# A nanobody against a Microbacteriaceae universal stress protein

The starting design is a 126-residue nanobody, and the modelling finds no definite way for it to sit on its target, a universal stress protein from Microbacteriaceae. None of these binders has been made or tested, so every structure and outcome is a computed prediction.

Target: MTGSIVVGYTATDAGADALALGARLARSIDAHLDLVIVLPPEGTRSAAVVPPERAFEAHVRAQAEEWLRAAVAQVPTDVRCLGHVRFNESFAEGIIAAGEEFDARLIVVGAGNGSTLGRHRLGSVASELVHSSPIPVALAPAGSHRDTEAGVPIPRVT

Starting nanobody: QVQLVESGGGLVQAGGSLRLSCAVSGRISNNYAMGWFRQAPGKEREFVAGIYWSDGGTYVADSAKGRFTISRDNAKNSVYLQMDSLKPEDTALYYCAAGIYLEGEILTEPSDFDYWGQGTQVTVSS

Backbone model:
């Protein structure tokens, strides 16, 4: 129809930021929304791979699928949306590959926020996408998913 | 919100046919699969047939293959189950269901579906 917007999704505040921006943009330009979680490639071990290791990889994929279902459920029903799992050693490369696969007009990811435990600058994924993507990239500001209805951020007391 | 209302159940002789309808209230996007389930007395709810809203692709339980056909009408926002060659074993309460699916998934478990109708009774007499 009018093209795809790919959201690089993670089950984090940054993922929620990206989802909110992506859904708003998809509605505005009448595009459909493709939510993508990128997992590391599944094991390539021989046929002798121990069953517990395969059960663990299946569990990780199942968890990602549950996260995608929850995310899709939050997208307004007037926005066409589909969730996808892809595999790549690099999240950024996986999102770019998905963007090319879907002929996306735009890639949306969270800018990341400085978490108290580690993310205190533009996330490494967002930074890599801005520098490497042949497809336009939009970065959702940290915390922006909480502002989608009000328009004016409420100050936080720290 | 999605609301589902079934209709078309009733009493029919073995070998006969019925067409069940499921009216969907609200907008269904391409991220939904619709399904029909049934529950006979004393049994667990079981999958009968499913359809993807995006492309109209269908899938049918082994017990219903060749006899039941699921379809949709996007203009009427409705899903149908055409049941032919009915058997007494098909006697059950039939439910319409809707669930969010991901690329490549086949939804056949009740837990895969988030929205359910109240059910419509189908009784097949010998």
């Amino acid at each position: 129809m009018t093209g795809s917007i790919v959201v690089g999704y993670t089950a984090t505040d940054a993922g929620a930021d990206a989802l909110a921006l992506g859904a708003r943009l998809a509605r505005s330009i009448d595009a459909h929304l493709d939510l993508v979680i990128v997992l590391p490639p599944e094991g390539t071990r021989s046929a002798a791979v121990v069953p517990p290791e395969r059960a663990f990889e299946a569990h990780v994929r199942a968890q990602a699928e549950e996260w995608l279902r929850a995310a899709v459920a939050q997208v307004p029903t007037d926005v066409r949306c589909l969730g996808h799992v892809r595999f790549n050693e690099s999240f950024a490369e996986g999102i770019i590959a998905a963007g090319e696969e879907f002929d996306a007009r735009l890639i949306v990811v969270g800018a990341g926020n400085g978490s108290t435990l580690g993310r205190h600058r533009l996330g490494s994924v967002a930074s890599e996408l801005v520098h490497s993507s042949p497809i336009p990239v939009a970065l959702a500001p940290a915390g922006s998913h909480r502002d989608t209805e009000a328009g004016v951020p409420i100050p936080r007391v720290t | 919100q999605v609301q589902l209302v079934e209709s078309g159940g009733g009493l029919v002789q073995a070998g006969g046919s019925l067409r069940l309808s499921c009216a969907v209230s609200g907008r269904i996007s391409n991220n939904y699969a619709m399904g029909w389930f049934r529950q006979a007395p004393g049994k667990e709810r079981e999958f009968v047939a499913g359809i993807y809203w995006s492309d109209g692709g269908t899938y049918v339980a082994d017990s219903a293959k060749g006899r039941f056909t699921i379809s949709r009408d996007n203009a009427k926002n409705s899903v149908y189950l055409q049941m032919d060659s009915l058997k007494p074993e098909d006697t059950a309460l039939y439910y319409c269901a809707a669930g969010i699916y991901l690329e490549g998934e086949i939804l056949t478990e009740p837990s895969d579906f988030d929205y359910w109708g109240q059910g419509t009774q189908v009784t097949v007499s010998s």

Numbering runs sequentially along each chain, without an antibody scheme. Substitutions are always in the nanobody, and each round builds on the best design so far, the template.

## The CDR2 loop

Round 1 makes p.Ser54Tyr in CDR2, where the serine has no contacts we can assign. When it is introduced, predicted binding improves. The nanobody now has a defined pose, with Tyr54 against target Arg80. An aromatic ring is a good partner for arginine's long side chain and flat guanidinium, which may be what settles the complex. Tyr54 enters the template.

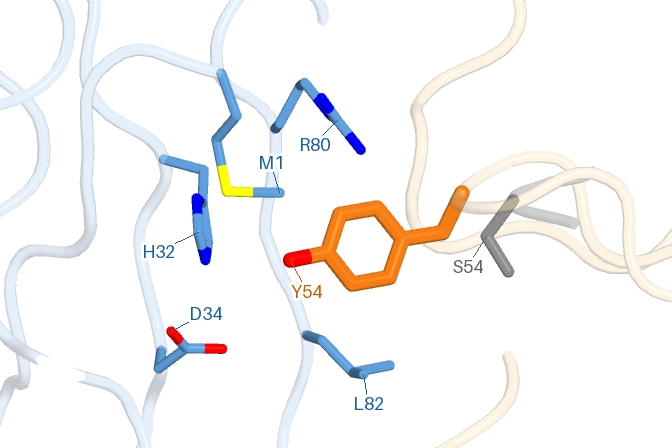
The p.Ser54Tyr site beside target Arg80 and Leu82, with the old side chain gray, the new one orange and target residues blue. Throughout, dashed lines are the polar contacts of just the one model drawn; some don't hold up in repeat predictions, and the text doesn't count them.

Round 2 pairs p.Tyr54Trp, at that Arg80 contact, with p.Glu105Ala in CDR3. Glu105 forms a salt bridge with target Arg69, though it also lies near the like-charged target Glu65. Here the substitutions lower predicted binding. The pose becomes uncertain, and either the larger ring or the lost salt bridge could be responsible. The template stays as it is.

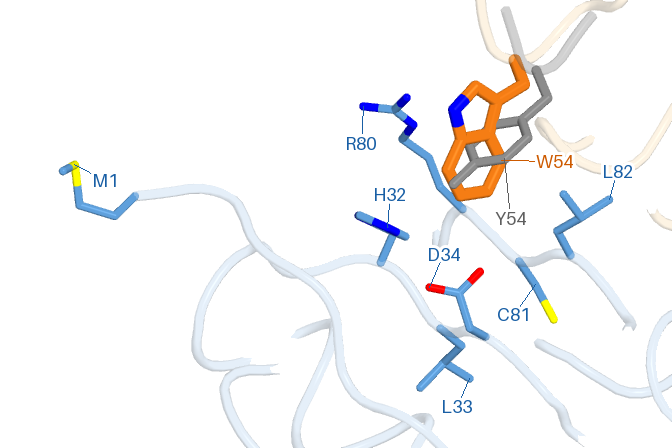
The p.Tyr54Trp site with target His32, Arg80 and Leu82.

## The target's helix and neighbouring strand

Round 3 combines p.Asn31Leu in CDR1 with p.Ile100Tyr in CDR3. Asn31 touches target Val72 and hydrogen-bonds to its backbone, while Ile100 rests on the same helix, across Arg69, Val72 and Ala73. For this pair, the prediction is a large regression from the template. No reliable pose remains. Leucine cannot make the side-chain hydrogen bond and tyrosine may crowd the helix, but the two effects cannot be separated.

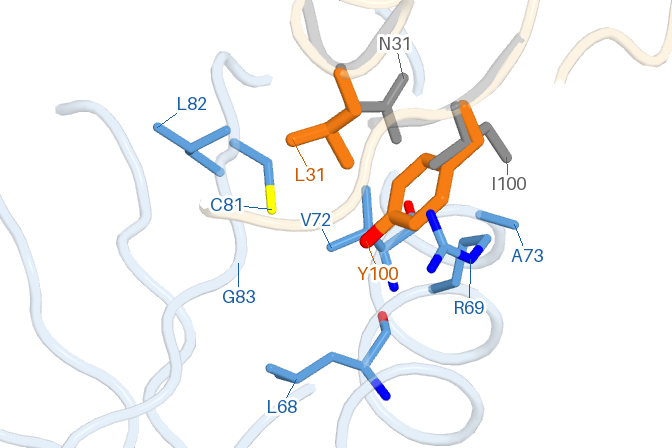
The p.Asn31Leu and p.Ile100Tyr variant laid onto the template's pose, by target Arg69, Val72 and Ala73.

Round 4 makes p.Leu102Phe and p.Glu109Lys. Leu102 lies between helix and strand, touching target Glu65, Leu68, Arg69 and Gly83, whereas Glu109 has no consistent partner. The outcome for predicted engagement is a heavy loss. The nanobody can no longer be placed with confidence. I suspect the rigid ring suits that space poorly, although reversing the charge at 109 could disturb CDR3 indirectly.

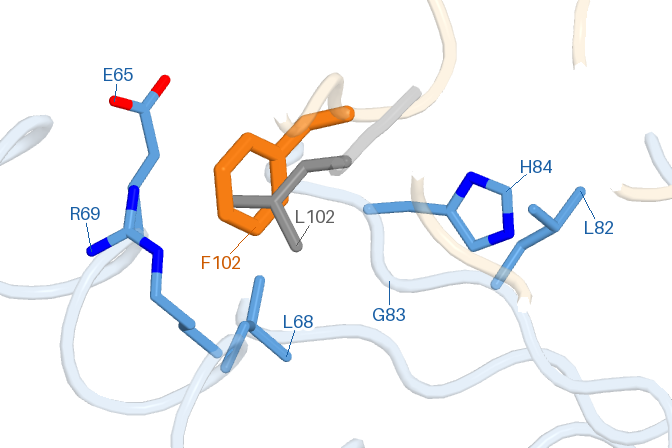
The p.Leu102Phe site among target Glu65, Leu68, Arg69 and Gly83.

Round 5 brings in p.Asn31Ala, removing the hydrogen bond to target Val72, and p.Tyr54Asp, removing the ring from target Arg80. As long as both are included, the binder is expected to outbind the template. Ala31 only grazes target Val72 and Cys81, but Asp54 forms a salt bridge with Arg80. The charge pair is a plausible source of the gain, though it is not tested alone. Both substitutions are carried forward.

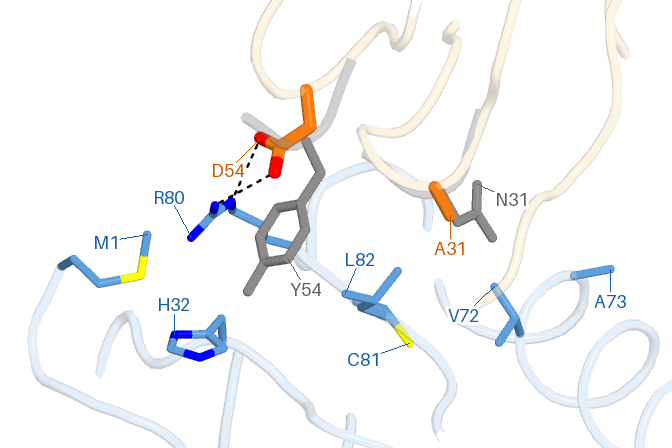
The p.Asn31Ala and p.Tyr54Asp sites with target Val72, Arg80 and Cys81.

Round 6 tries p.Arg27Lys and p.Glu103Asn. Arg27, in CDR1, touches and hydrogen-bonds to target Thr77. Glu103 lies along the target strand against Leu82 and His84, pairing backbones with Gly83, hydrogen-bonding to His84 and forming a salt bridge with Arg86, despite the nearby target Glu101. When these substitutions enter the template, predicted binding declines sharply. The pose dissolves, perhaps because asparagine, shorter and neutral, cannot keep the salt bridge, though the lysine may contribute.

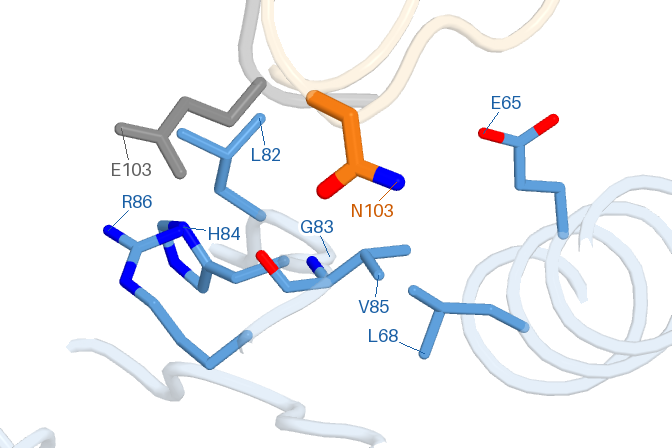
The p.Glu103Asn site, laid onto the template's pose, by target Gly83, His84 and Arg86.

Round 7 changes the same glutamate with p.Glu103Leu and adds p.Tyr101Trp, where the tyrosine leans on target Leu82. Here the pair greatly lowers predicted binding. Again there is no dependable pose. Leucine offers neither charge nor side-chain hydrogen bonds, so both variants at 103 are consistent with a need for the carboxylate, although the bulkier Trp101 clouds this one.

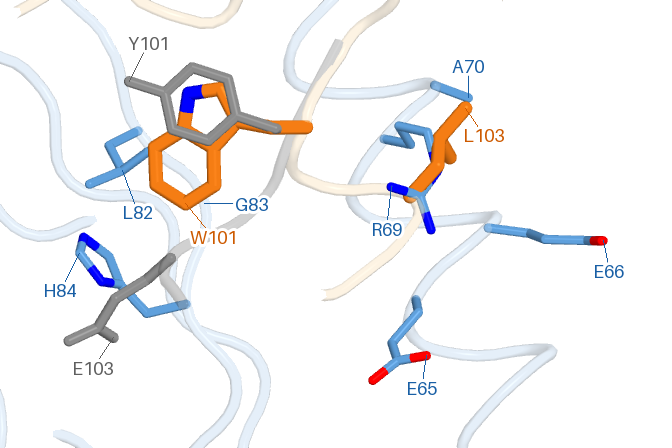
The p.Tyr101Trp and p.Glu103Leu variant laid onto the template's pose, by target Arg69, Leu82 and His84.

Round 8 joins p.Asn30Gln to p.Ile100Tyr. Asn30 touches target Arg80, and Ile100 keeps its helix contacts, now with a backbone hydrogen bond to target Arg69. Against the template, this variant is a steep predicted regression. Its placement is unresolved. Tyr100 has now lost in two different pairings, which suggests, without proving, that the helix surface leaves little room for a ring.

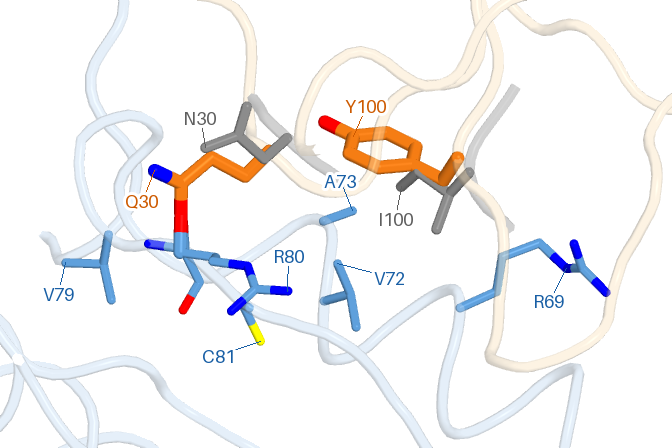
The p.Asn30Gln and p.Ile100Tyr sites with target Arg69, Val72, Ala73 and Arg80.

Round 9 makes p.Asp54Asn, at the salt bridge to target Arg80, and p.Leu102Arg, between helix and strand. The predicted outcome is a severe loss of engagement. No clear pose emerges. One substitution neutralizes a charge pair and the other puts a positive charge beside target Leu68 and Arg69, and either might be enough.

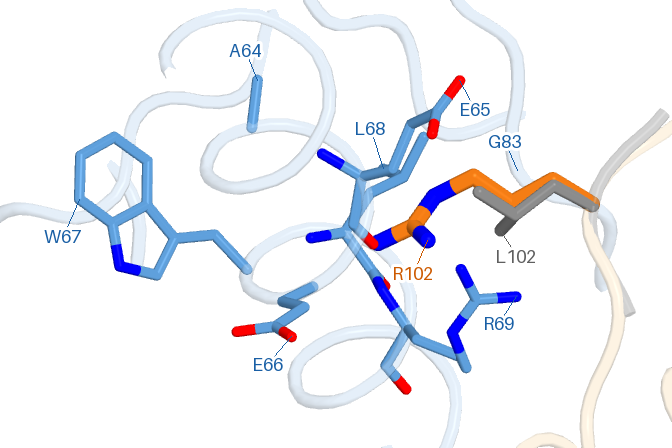
The p.Leu102Arg site, laid onto the template's pose, by target Glu65, Leu68 and Arg69.

## CDR1 and the target loop from Thr77 to Arg80

Round 10 introduces p.Asn30Ile and p.Ala31Asn. Asn30 touches only target Arg80, and Ala31 just brushes target Val72 and Cys81. With both substitutions included, the binder is predicted to outperform the template. Ile30 lies across target Asp78, Val79 and Arg80 and pairs its backbone with that of Thr77. The restored Asn31 meets target Val72, Arg80 and Cys81 and hydrogen-bonds to the backbones of Val79 and Cys81. Nonpolar packing and polar anchoring seem to work together, and both residues join the template.

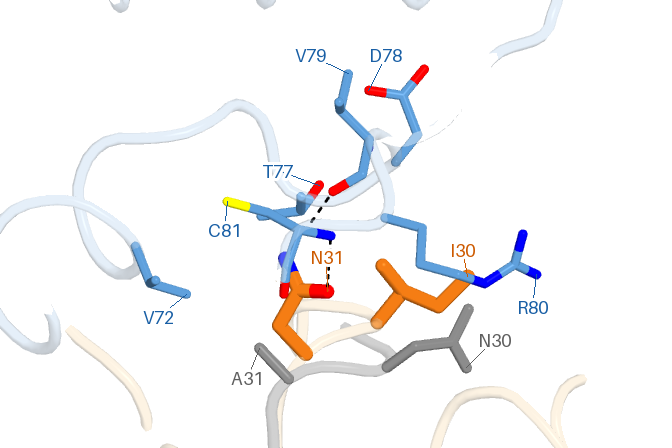
The p.Asn30Ile and p.Ala31Asn sites along target Thr77, Asp78, Val79, Arg80 and Cys81.

Round 11 tests p.Ser29Asn, where the serine touches target Thr77, with p.Leu102Glu at the helix and strand contact. When they are introduced, modelled binding falls steeply. The complex loses its defined pose. A carboxylate would be poorly placed beside target Leu68 and Glu65, though Asn29 may share the blame.

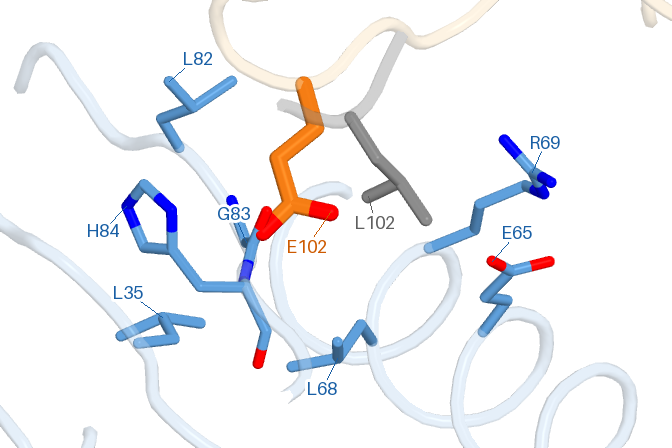
The p.Leu102Glu site, laid onto the template's pose, by target Glu65, Leu68 and Gly83.

Round 12 makes p.Asn31Tyr and p.Asp54Lys, replacing the residue that bonds to the backbones of target Val79 and Cys81 and the one that pairs with Arg80. Here the substitutions lower predicted binding substantially. No convincing pose is found. Tyrosine is probably too large to take over the asparagine's bonds, and lysine sets a positive charge facing the arginine.

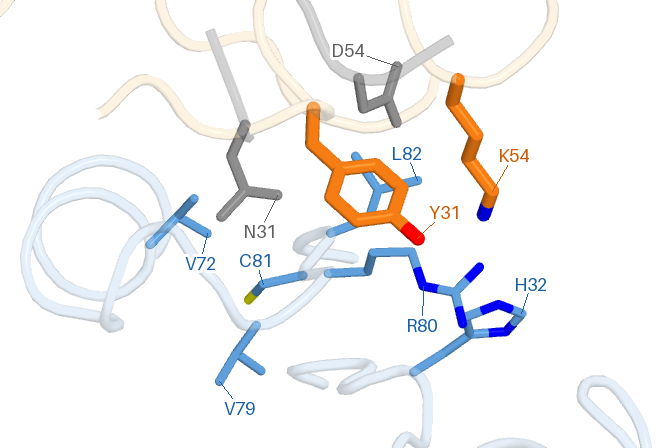
The p.Asn31Tyr and p.Asp54Lys sites with target Val79, Arg80 and Cys81.

Round 13 makes just p.Ile30Leu, at the residue spanning target Thr77 to Arg80. Against the template, the prediction is a large regression. Leu30 still touches target Asp78 and Arg80 but loses Val79 and the backbone bond to Thr77. Next door, Asn31 loses its bond to Val79 and its packing against Arg80, and added packing between Asp54 and Arg80 does not compensate. Since the two side chains are isomers, shape is the likely cause: isoleucine's branch close to the backbone may hold CDR1 in register.

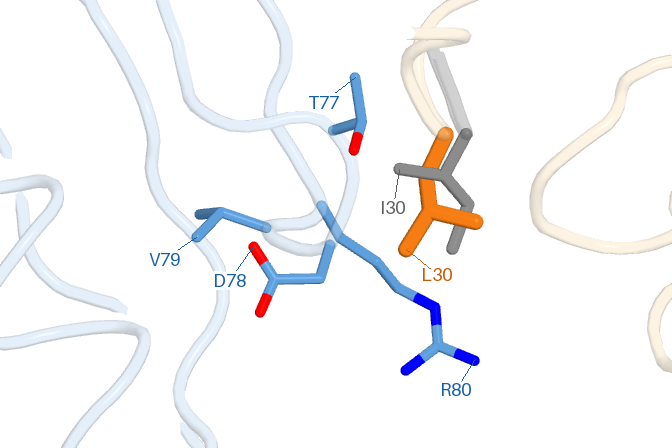
The p.Ile30Leu site with target Thr77, Asp78, Val79 and Arg80.

Round 14 combines p.Arg27Gln with p.Asp54Tyr. Arg27 by now makes only glancing contact with target Thr77, while Asp54 holds its salt bridge to target Arg80. The outcome for predicted engagement is a large improvement. Gln27 settles against Thr77, Tyr54 lies against Arg80, and both Asn31 and Tyr101 gain hydrogen bonds to that arginine. The ring may position Arg80 for those partners, but the credit belongs to the pair, especially as round 5 gains with the opposite change at 54. Both go into the template.

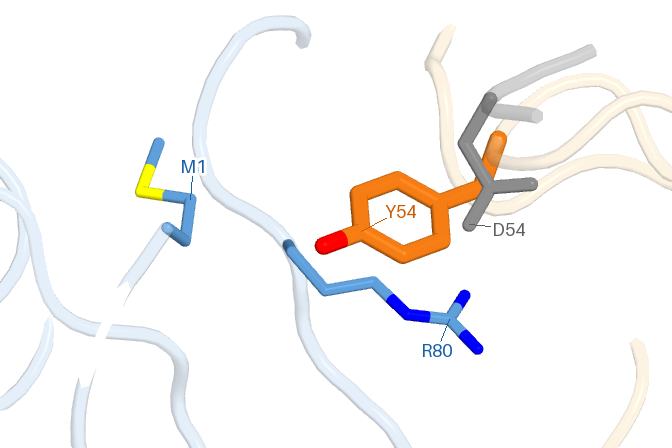
The p.Asp54Tyr site with target Met1 and Arg80.

Round 15 tries p.Ile30Phe and p.Tyr54Arg, replacing two residues that both touch target Arg80. As long as these are included, the binder is expected to fall far short of the template. Phe30 keeps only Arg80 of the isoleucine's partners. Arg54 turns to other target residues, hydrogen-bonding to His32, forming a salt bridge with Asp34 and touching Leu82. Asn31 gains a bond to the target's Val72 backbone but loses its bond to Val79 and its hold on Arg80. The new contacts apparently cannot replace the network around that arginine.

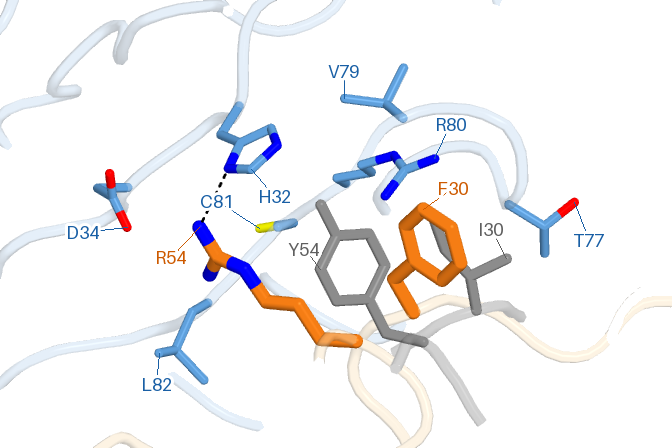
The p.Ile30Phe and p.Tyr54Arg sites with target His32, Asp34, Arg80 and Leu82.

## CDR3 against the helix

Round 16 pairs p.Ile100Val, over target Arg69, Val72 and Ala73, with p.Leu102Phe, over target Glu65, Leu68, Arg69 and Gly83. When they are introduced, predicted binding declines sharply. Val100 keeps the same partners and adds a backbone hydrogen bond to Arg69, and Glu105 no longer sits close to target Glu65. Phe102, however, loses Leu68. That missing hydrophobic contact, or valine's smaller surface, may matter, but the contacts do not fully explain so large a drop.

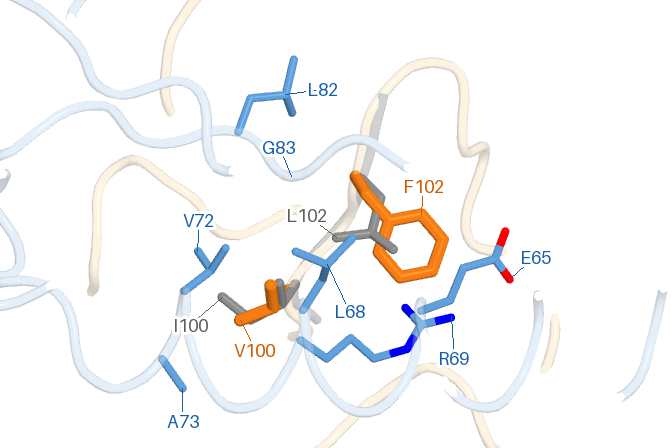
The p.Ile100Val and p.Leu102Phe sites with target Leu68, Arg69, Val72 and Gly83.

## What the target asks of a binder

The best design is the round 14 template, carrying p.Arg27Gln, p.Asn30Ile and p.Ser54Tyr relative to the start. Its interface is modelled with confidence, and it is predicted to bind far better than the starting nanobody.

Final nanobody: QVQLVESGGGLVQAGGSLRLSCAVSGQISINYAMGWFRQAPGKEREFVAGIYWYDGGTYVADSAKGRFTISRDNAKNSVYLQMDSLKPEDTALYYCAAGIYLEGEILTEPSDFDYWGQGTQVTVSS

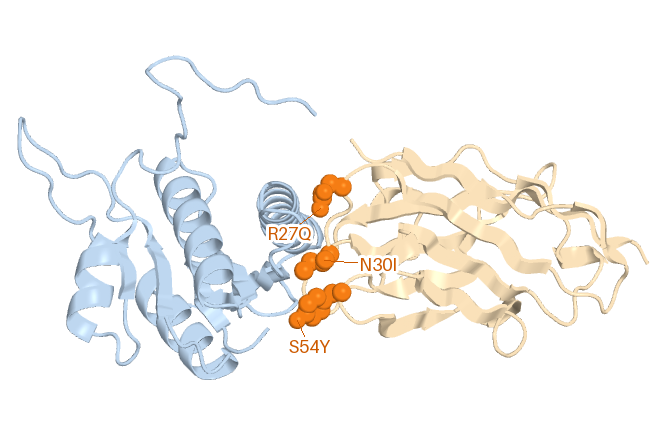
The final complex, with the target pale blue, the nanobody pale orange and side chains that differ from the start as orange spheres.

The predictions favor a binder that surrounds target Arg80 and follows its loop. Ile30 has the clearest support, since even leucine does far worse. Beside it, the small polar Asn31 bonds to the target backbone, Tyr54 lies against the arginine, and Tyr101 hydrogen-bonds to it. Aspartate also serves at 54, while Gln27 and Ser29 cover target Thr77.

Along the helix and strand, they favor the original CDR3: aliphatic Ile100 and Leu102 for packing, and acidic Glu103 and Glu105 for target Arg86 and Arg69.

They argue against aromatic rings at 30, 31, 100 and 102, either charge at 102, a positive charge at 54, and removal of the acids at 103 or 105. Each of those changes comes paired with another substitution, so these warnings are less certain than the preference for isoleucine over leucine at 30.